The starting design is an 81-residue minibinder, posed against 6,7-dimethyl-8-ribityllumazine synthase from Actinomycetes, an enzyme of riboflavin biosynthesis. Poses and outcomes on this page are all computed by a structure prediction model, not measured, and real binding may differ.

Target sequence: MAGSGIPTLQVEGAGVHVTIVASSWHEKVMGGLIAGAERACAKAGATFRTVRVPGSFELPLACKVACQTADAVVALGVVIRGGTPHFDYVCEGAAQGITQASLQTGKPIGFGVLTCDNEEQALDRAGLEGSREDKGFEAAQAALAMVGTLAELKA

Starting binder sequence: GEEELEELIEKLREKMYDDVIYYAVAILLRQLLRNGVSPEKIRRMIQRYRRGEISEQQLFFEAEIVLAAAEARNADDDDDD

Here is the predicted structure of the unmutated complex.
Amino acid sequence: MAGSGIPTLQVEGAGVHVTIVASSWHEKVMGGLIAGAERACAKAGATFRTVRVPGSFELPLACKVACQTADAVVALGVVIRGGTPHFDYVCEGAAQGITQASLQTGKPIGFGVLTCDNEEQALDRAGLEGSREDKGFEAAQAALAMVGTLAELKA
Amino acid sequence: GEEELEELIEKLREKMYDDVIYYAVAILLRQLLRNGVSPEKIRRMIQRYRRGEISEQQLFFEAEIVLAAAEARNADDDDDD
């Protein structure tokens, strides 16, 4: 019996609407991430929809707009690492923009944006058959749990 | 204090190497420090993650909550000038 050491989240999504915002590059990886996020939403009893954007640069704006109509948002993408400073700059920009969108709207945005050296590593984390990790599921599950936490903080 | 905390933030990269979430967490933790959150509180958040008590997603969301509270306190202080 394999325990990850990570706490099990109890997630209730009845009446919750989730928008999954997914970039378009590396379609096999993205298919796994999206399927994982959708499984987490379905398991929680949440309604959901998936919206595609061209790439990681478009995630912050799309997530901010999605927060206007959703209770939670899941940001999904994959960035293949080069050895250049531009890679870190792109990742930092996307991370900062998504974080700002979440703080400004008060809506939780789950982070399912992978950074990998190559596509094979990304496939291993995308919840596909044989994958070691299911990052789309994890991101969605965490965002769903936060809907309840934020509701408690507002009470 | 700040030098030790920055080393802990950099070491998070070893555990979050394959996720953009590392960059978001690092940004938030540094913003906590800039907003007057004690290095000891930030260290405890990092240590809970490193001990496996919370996930990286949970650390991200906790940092957001702490930052929002700290920013609200700092805005109230500025208004009292």

Two binder helices and the loop before the first of them make the interface. In that loop, Tyr17 and Asp18 reach the target's Arg81, Thr115 and Arg125. Helix 2 follows, with Asp19 near Arg125 and Lys135, and Val20, Ile21, Tyr23, Ala24, Ile27 and Leu28 running along a mostly greasy surface that includes the target's Cys91, Ala95, Thr99 and Phe111. Helix 4 lies alongside: Glu56 pairs with the target's Lys135, Gln57 and Phe60 meet Phe111, Phe61 sits among Pro108, Ile109, Ala142, Ala143 and Met146, and Glu64 and Ile65 reach Ser102, Leu103 and Leu153.

Each round places one or two mutations in the template, meaning the best design so far. A mutation is carried forward only if the round is predicted to improve on the template.

## Round 1: Glu56 to Pro, Gln57 to Leu

Both positions are near the start of helix 4. In the template, Glu56 forms a salt bridge with the target's Lys135, though it also sits near the like-charged Glu138. The Gln57 side chain hydrogen-bonds to the backbone of Phe111 and touches Phe111, Ala139 and Ala142.

Placed in the template together, the two mutations are predicted to shift binding unfavorably, and by a large margin. The template stays as it was. The model no longer settles on a confident pose, so there are no new contacts to read. Neither Pro nor Leu can replace the charge or the side-chain hydrogen bond, which likely contributes, but the round can't separate the two changes.

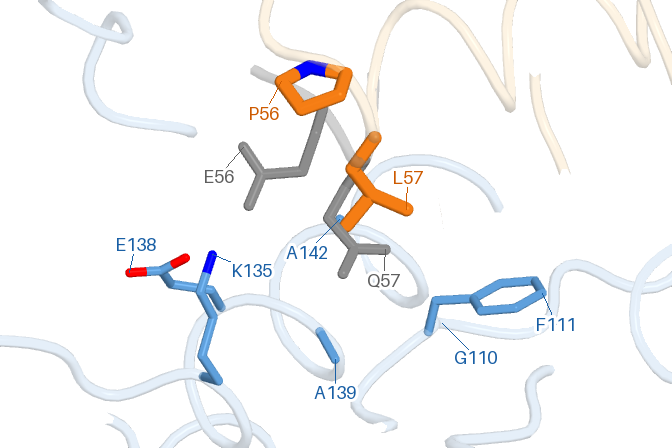
Glu56 to Pro and Gln57 to Leu near the target's Phe111, Lys135 and Ala142, with the old side chains gray, the new ones orange and the target's residues blue. Dashes in these pictures mark polar contacts in a single prediction; a bond that most other predictions lack is treated as absent in the text.

## Round 2: Ile54 to Leu, Ile65 to Asn

Ile54 is in the loop before helix 4 and has no steady contact with the target. Ile65, further along helix 4, rests against the target's Leu153.

With both mutations in place, the binder appears in the prediction to underperform the template, which is kept. Leu54 still has no steady contact, and Asn65 only grazes Met146 and Leu150. A polar side chain is probably a poor match for this greasy patch, though the Ile54 change can't be ruled out as a contributor.

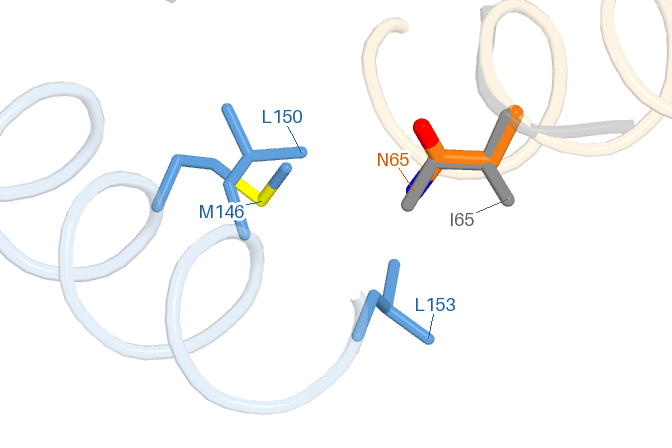
Ile65 to Asn beside the target's Met146, Leu150 and Leu153.

## Round 3: Glu64 to Arg

Glu64 is on helix 4, where it hydrogen-bonds to the target's Ser102 and lies against Leu103.

Taken on its own, Glu64 to Arg is predicted to disfavor binding strongly, and the template doesn't change. The complex has no confident pose with Arg64. The mutation swaps a negative charge for a positive one in a region that includes the target's Lys107, so repulsion is a likely part of the problem.

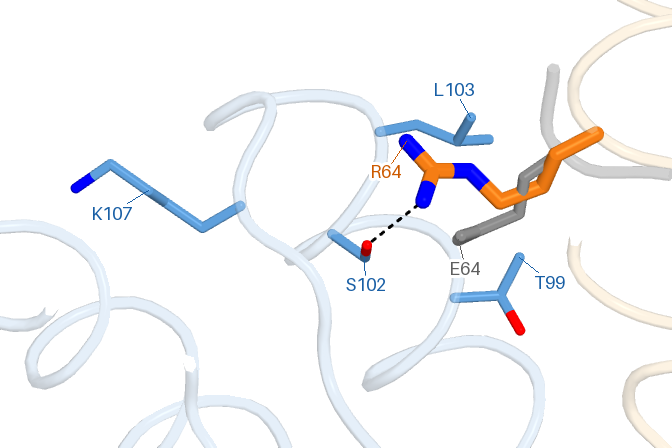
Glu64 to Arg near the target's Ser102, Leu103 and Lys107.

## Round 4: Asp19 to Asn, Glu56 to Lys

Asp19 opens helix 2. It forms salt bridges with the target's Arg125 and Lys135, and its backbone hydrogen-bonds to Thr115. Glu56, on helix 4, also pairs with Lys135.

The predicted outcome of the pair is a large loss of binding to the target, so neither mutation is kept. Again the model finds no pose it trusts. Together the changes remove two negative charges and add a positive one close to Lys135, which probably turns attraction into repulsion there. How much each one matters is left open.

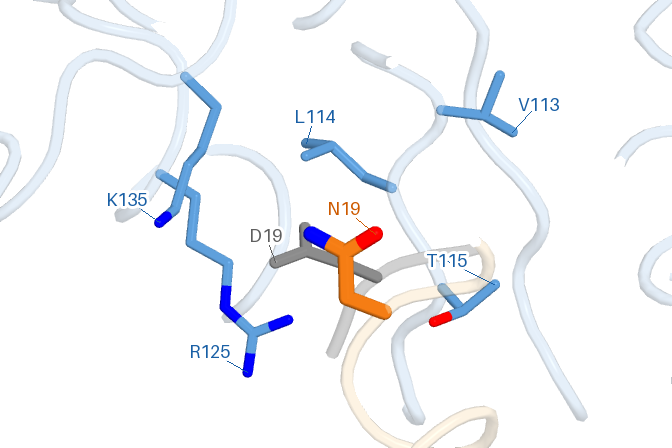
Asp19 to Asn near the target's Thr115, Arg125 and Lys135.

## Round 5: Gln58 to Tyr, Glu64 to Asn

Gln58, on helix 4, makes only slight contact with the target's Pro7 and Leu9. Glu64 still has its hydrogen bond to Ser102 and its contact with Leu103.

The pair is predicted to weaken binding to the target greatly, and the template stands. This time there is a pose to inspect. Tyr58 has no steady contact, while Asn64 keeps Leu103 but loses the hydrogen bond to Ser102. Elsewhere, Asp19 gains a contact with Leu114. The shorter Asn may fall short of Ser102, but one lost hydrogen bond hardly accounts for so large a drop.

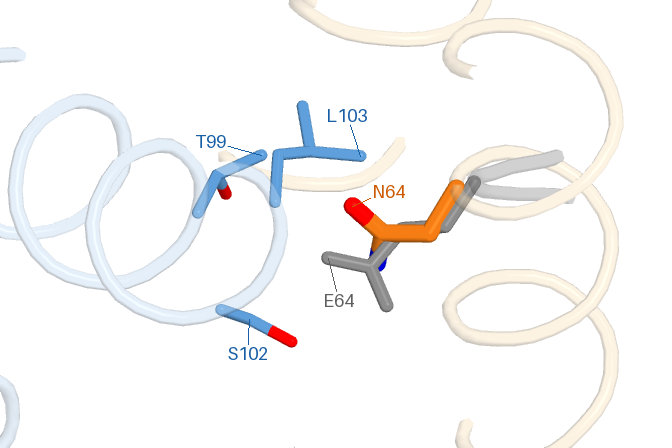
Glu64 to Asn near the target's Ser102 and Leu103.

## Round 6: Phe60 to Tyr

Phe60 is in the middle of helix 4, with its ring against the target's Thr99 and Phe111.

Phe60 to Tyr, when placed in the template, is predicted to shift binding favorably. It becomes part of the new template. Tyr60 keeps both of the old contacts and adds a hydrogen bond to Thr99. The likely reason is that the added hydroxyl finds a polar partner while the aromatic ring is retained.

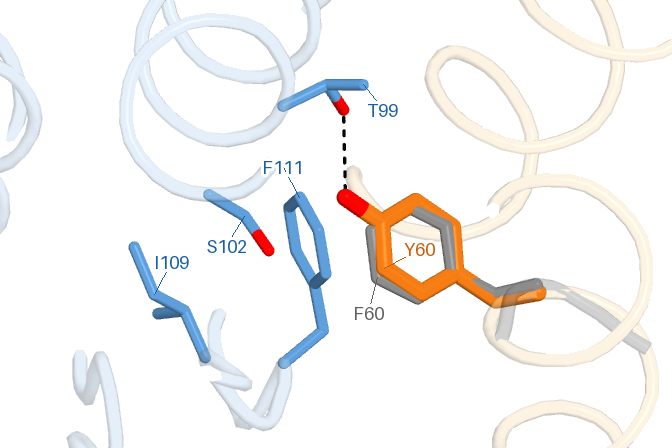
Phe60 to Tyr near the target's Thr99 and Phe111.

## Round 7: Ile27 to Tyr, Ala68 to Leu

Ile27, on helix 2, lies against the target's Gln96. Ala68, toward the end of helix 4, has no steady contact.

With both mutations in place, the binder appears in the prediction to outbind the template, and both are carried forward. Tyr27 touches Gln96 and Thr99 and hydrogen-bonds to Gln100. Leu68 now reaches Leu103, and Ser55 gains a contact with Ile6. A larger side chain that can also hydrogen-bond plausibly suits the polar surface near Tyr27, but the round doesn't show which mutation brings the gain.

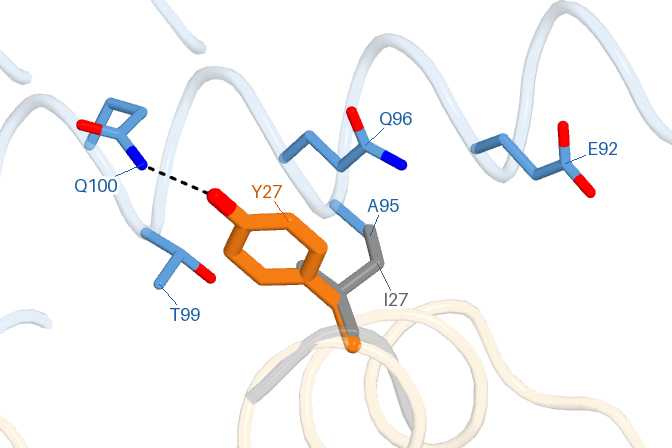
Ile27 to Tyr near the target's Gln96, Thr99 and Gln100.

## Round 8: Gly52 to Ala, Phe61 to Tyr

Gly52 is in the loop before helix 4 and comes only lightly near the target's Ile6 and Pro7. Phe61, on helix 4, is surrounded by Pro108, Ile109, Ala142, Ala143 and Met146.

Taken as a pair, these mutations are predicted to disfavor binding, and the template is unchanged. Ala52 has no steady contact. Tyr61 hydrogen-bonds to the backbone of Ile109 and Gly110 but loses its contacts with Ala143 and the Ile109 side of the pocket. Ser55 and Gln57 also lose contacts, with Ile6 and Phe111. A polar hydroxyl in a largely greasy pocket may cost more than its hydrogen bonds return.

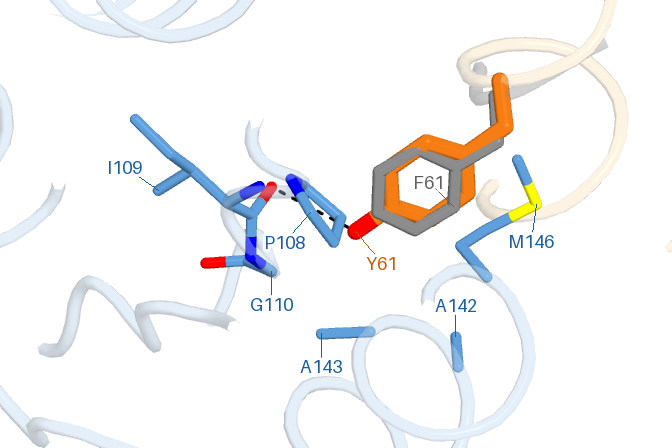
Phe61 to Tyr among the target's Pro108, Ile109, Ala142 and Met146.

## Round 9: Met16 to Trp, Ile21 to Tyr

Met16, in the loop before helix 2, has no steady contact. Ile21, on helix 2, sits against the target's Phe111.

The predicted outcome of the pair is a large loss of binding to the target, and neither mutation is kept. Trp16 still finds no steady contact. Tyr21 stays against Phe111 and even adds a hydrogen bond to its backbone. The losses are nearby: Val20 gives up its backbone pairing with Val113, the Asp19 side chain lets go of the Thr115 backbone, and Gln57 leaves the Phe111 ring. The bulkier side chains may disturb how helix 2 sits, though the contacts don't settle it.

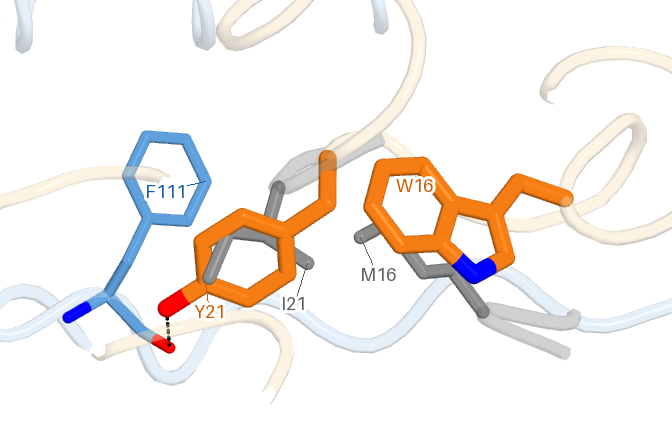
Met16 to Trp and Ile21 to Tyr, with the target's Phe111.

## Round 10: Asp18 to Glu, Tyr60 to Pro

In the current template, Asp18 forms a salt bridge with the target's Arg81, and its backbone hydrogen-bonds to Thr115. Tyr60 has its hydrogen bond to Thr99 and its contacts with Thr99 and Phe111.

The pair is predicted to weaken binding to the target, so the template stays. Glu18 does well for contacts, with a salt bridge to Arg125, hydrogen bonds to Thr115 and a touch on Leu114. Pro60 keeps only Phe111. Val20 also loses its backbone pairing with Val113. Proline is a poor fit inside a helix and can't offer Tyr's hydroxyl, so it is the likelier source of trouble, though the two changes aren't separated.

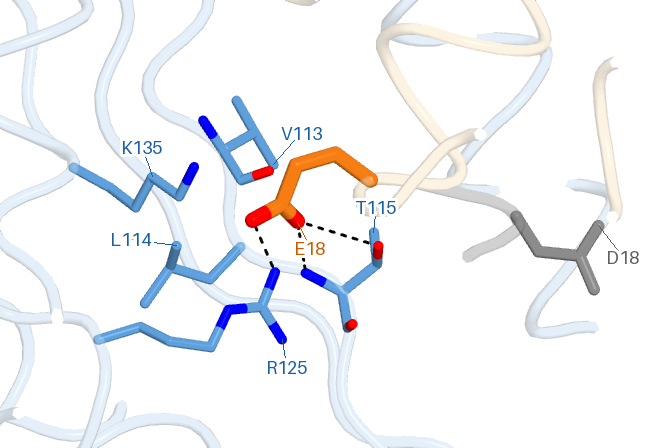
Asp18 to Glu near the target's Leu114, Thr115 and Arg125, with the old binder laid onto the new pose.

## Round 11: Asp19 to Trp, Glu64 to Trp

Asp19 now touches the target's Leu114, hydrogen-bonds to Thr115 and forms a salt bridge with Arg125. Glu64 keeps Ser102 and Leu103.

Placed in the template together, the two mutations are predicted to leave binding where it was, and they aren't carried forward. Trp19 gives up the salt bridge but spreads over Arg81, Phe87, Asp88, Cys91 and Thr115. Trp64 keeps the Ser102 hydrogen bond and extends from Leu103 to Pro108, Met146 and Leu150. Asp18 loses its salt bridge with Arg81. The wider aromatic contact may simply offset the lost charge pairing.

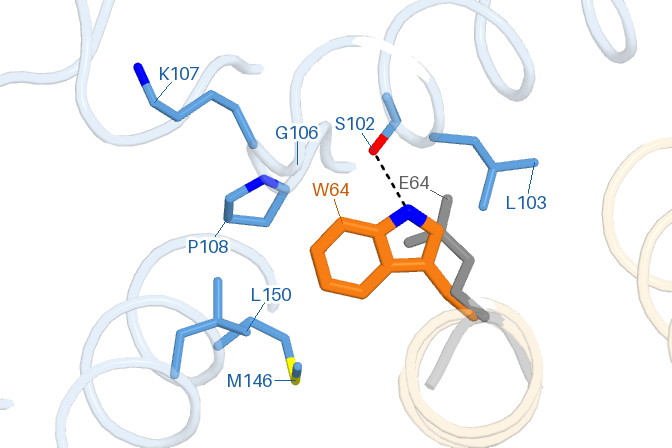
Glu64 to Trp near the target's Ser102, Leu103, Pro108 and Met146.

## Round 12: Ala24 to Ser, Glu64 to Lys

Ala24, on helix 2, fits against the target's Ala95 and Phe111. Glu64 is again the residue at Ser102 and Leu103.

With both mutations in place, the binder appears in the prediction to underperform the template by a wide margin, and the template is kept. No confident pose comes back. Lys64 brings a positive charge to the neighborhood of Lys107, a likely handicap, while Ser24 puts a polar group against a greasy surface. The round can't apportion the loss.

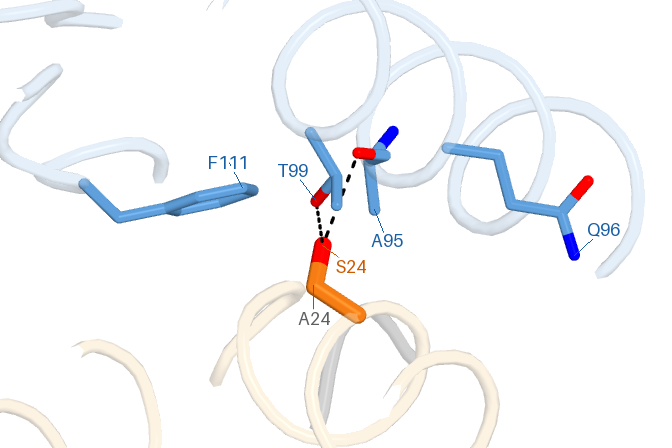
Ala24 to Ser near the target's Ala95 and Phe111.

## Round 13: Ser55 to Thr, Phe61 to Leu

Ser55, just before helix 4, touches the target's Ile6. Phe61 fills its pocket between Pro108, Ile109, Ala142, Ala143 and Met146.

Taken as a pair, these mutations are predicted to disfavor binding strongly, and the template doesn't move. Thr55 loses its steady contact, and Leu61 keeps only Ala142 and Met146. Leu is greasy but smaller than Phe and has no ring, so it probably leaves the pocket underfilled.

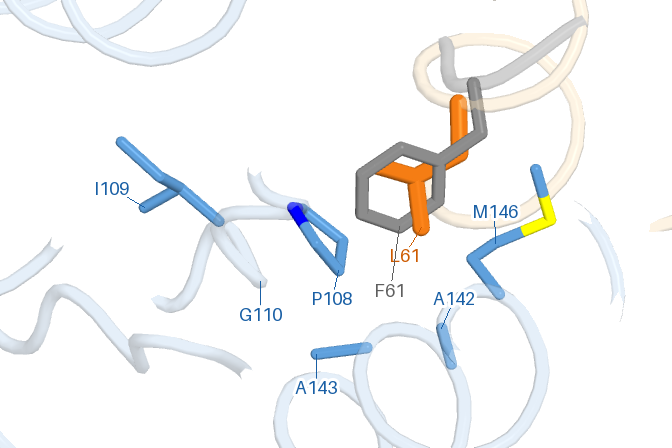
Phe61 to Leu among the target's Pro108, Ile109, Ala142, Ala143 and Met146.

## Round 14: Asp19 to Met, Gln57 to Asn

Asp19 has its salt bridge with the target's Arg125, its hydrogen bonds to Thr115 and its contact with Leu114. Gln57 hydrogen-bonds to the backbone of Phe111 and touches Phe111, Ala139 and Ala142.

The predicted outcome of the pair is a gain in binding to the target, and both mutations enter the template. Met19 lies against Phe87, Cys91 and Thr115 and keeps its backbone hydrogen bond to Thr115. Asp18 shifts from Arg81 to Arg125, so that salt bridge is still made, by a neighbor. Asn57 keeps the hydrogen bond to Phe111 and loses only Ala139. Greasy contact gained without giving up the charge pairing is a plausible reason, but the credit can't be split.

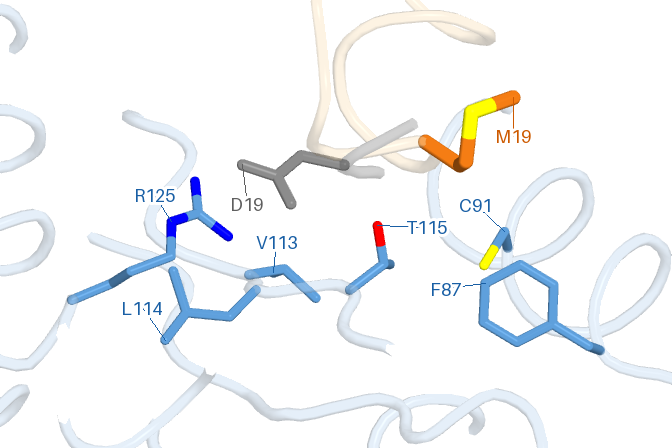
Asp19 to Met near the target's Phe87, Cys91, Thr115 and Arg125.

## Round 15: Leu68 to Tyr

Leu68, toward the end of helix 4, rests against the target's Leu103.

Leu68 to Tyr is predicted to leave binding to the target unchanged, and Leu68 stays. Tyr68 has no steady contact. The Leu103 contact therefore seems to count for little, perhaps because it is a small one at the edge of the interface.

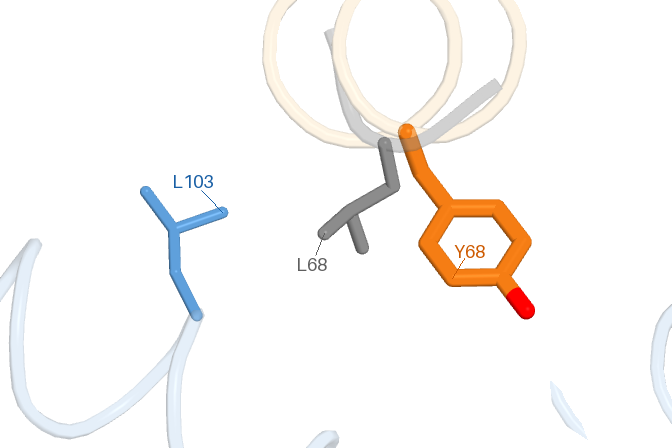
Leu68 to Tyr near the target's Leu103.

## Round 16: Arg13 to Ile, Leu28 to Ile

Arg13, on helix 1, comes only loosely near the target's Asp88. Leu28, on helix 2, sits against Thr99.

Placed in the template together, the two mutations are predicted to shift binding unfavorably by a large margin, and the template stays. Ile13 has no steady contact, and Ile28 still meets Thr99. Met19 trades Phe87 for Gly112, and Asp18 loses Leu114 and its side-chain hydrogen bond to the Thr115 backbone. These shifts don't explain a drop of this size.

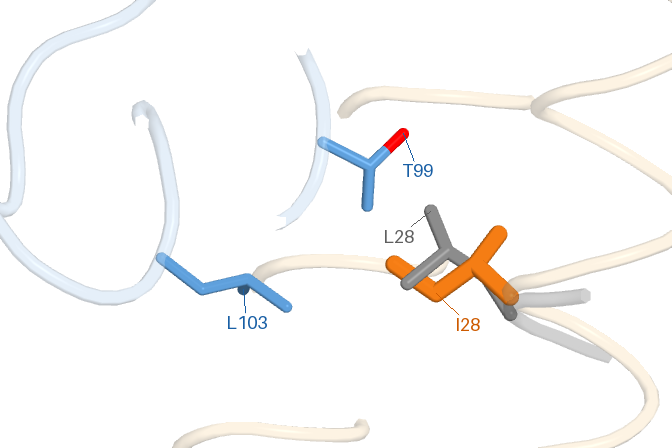
Leu28 to Ile near the target's Thr99 and Leu103.

## Round 17: Met19 to Lys, Glu64 to Tyr

Met19 rests against the target's Phe87, Cys91 and Thr115. Glu64 holds Ser102 and Leu103.

With both mutations in place, the binder appears in the prediction to match the template, which is kept. Lys19 stays against Phe87 and Cys91 but sits near the like-charged Arg81. Tyr64 hydrogen-bonds to Ser102, including its backbone, and still touches Leu103. Arg13 gains a salt bridge with Asp88, while Leu68 loses Leu103. Tyr64's polar and aromatic contacts may balance the poorer charge match at Lys19.

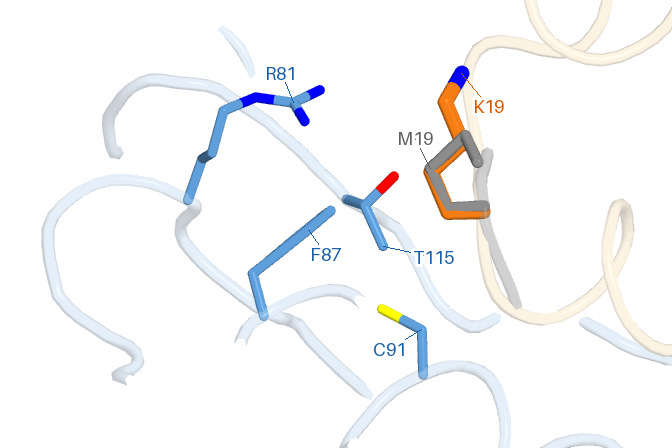
Met19 to Lys near the target's Arg81, Phe87, Cys91 and Thr115.

## Round 18: Asn57 to Ile

Asn57, near the start of helix 4, hydrogen-bonds through its side chain to the backbone of Phe111 and touches Phe111 and Ala142.

Taken on its own, Asn57 to Ile is predicted to disfavor binding, and Asn57 is retained. Ile57 touches Gly110, Phe111 and Ala142, so greasy contact is not lacking. What it can't make is the hydrogen bond to Phe111, and that is the likely cost.

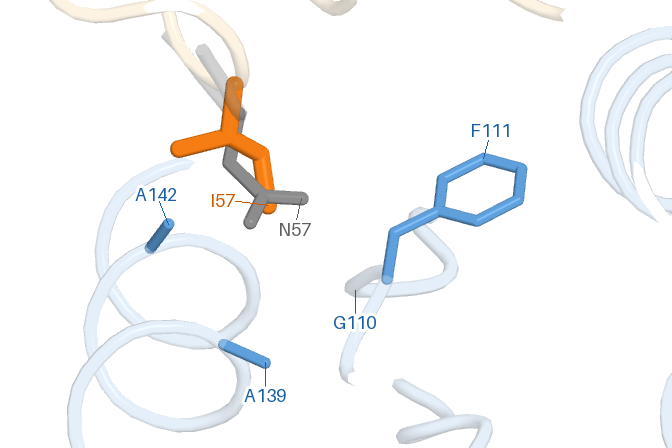
Asn57 to Ile near the target's Gly110, Phe111 and Ala142.

## Where the design ends up

The overall best is the template from round 14. It differs from the start by Asp19 to Met, Ile27 to Tyr, Gln57 to Asn, Phe60 to Tyr and Ala68 to Leu, and it is predicted to bind far better than the starting design.

Final binder sequence: GEEELEELIEKLREKMYDMVIYYAVAYLLRQLLRNGVSPEKIRRMIQRYRRGEISENQLYFEAEIVLLAAEARNADDDDDD

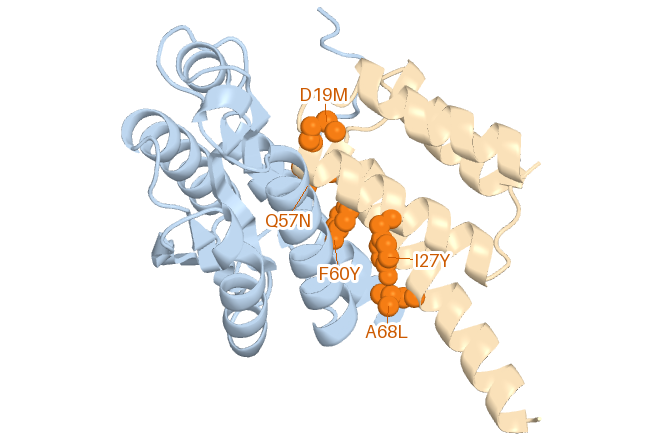
The whole final complex, with the target in pale blue, the binder in pale orange and the side chains that differ from the start as orange spheres.

## What this target wants from a binder

The predictions favor a binder with two helices that cover the target's greasy surface and place a few polar groups precisely.

On helix 4, position 61 favors Phe: both Tyr and Leu come out worse, each alongside another mutation. Position 60 favors Tyr, which keeps the ring and reaches Thr99, and this is the clearest gain because it was tried alone. Position 57 favors a side chain that can hydrogen-bond to the Phe111 backbone. Asn and Gln both do so, and Ile alone is worse. Position 56 favors Glu opposite Lys135, though its replacements were tested only in pairs. Position 65 probably favors a greasy side chain.

Position 64 favors a partner for Ser102. Glu serves, and Trp and Tyr hold level in paired rounds. Arg alone is much worse and Lys fares badly in a pair, so positive charge is best avoided there.

On helix 2, position 19 tolerates several side chains. Met arrives with a gain shared with Asn57, while Asp18 takes over the salt bridge with Arg125. Tyr27 is promising for its reach to Gln100, but its gain is shared with Leu68, whose own contact seems dispensable. Ile21, Ala24 and Leu28 are safest left alone, since every round that changes one of them is predicted to be much worse, even if the partner mutations leave the cause uncertain.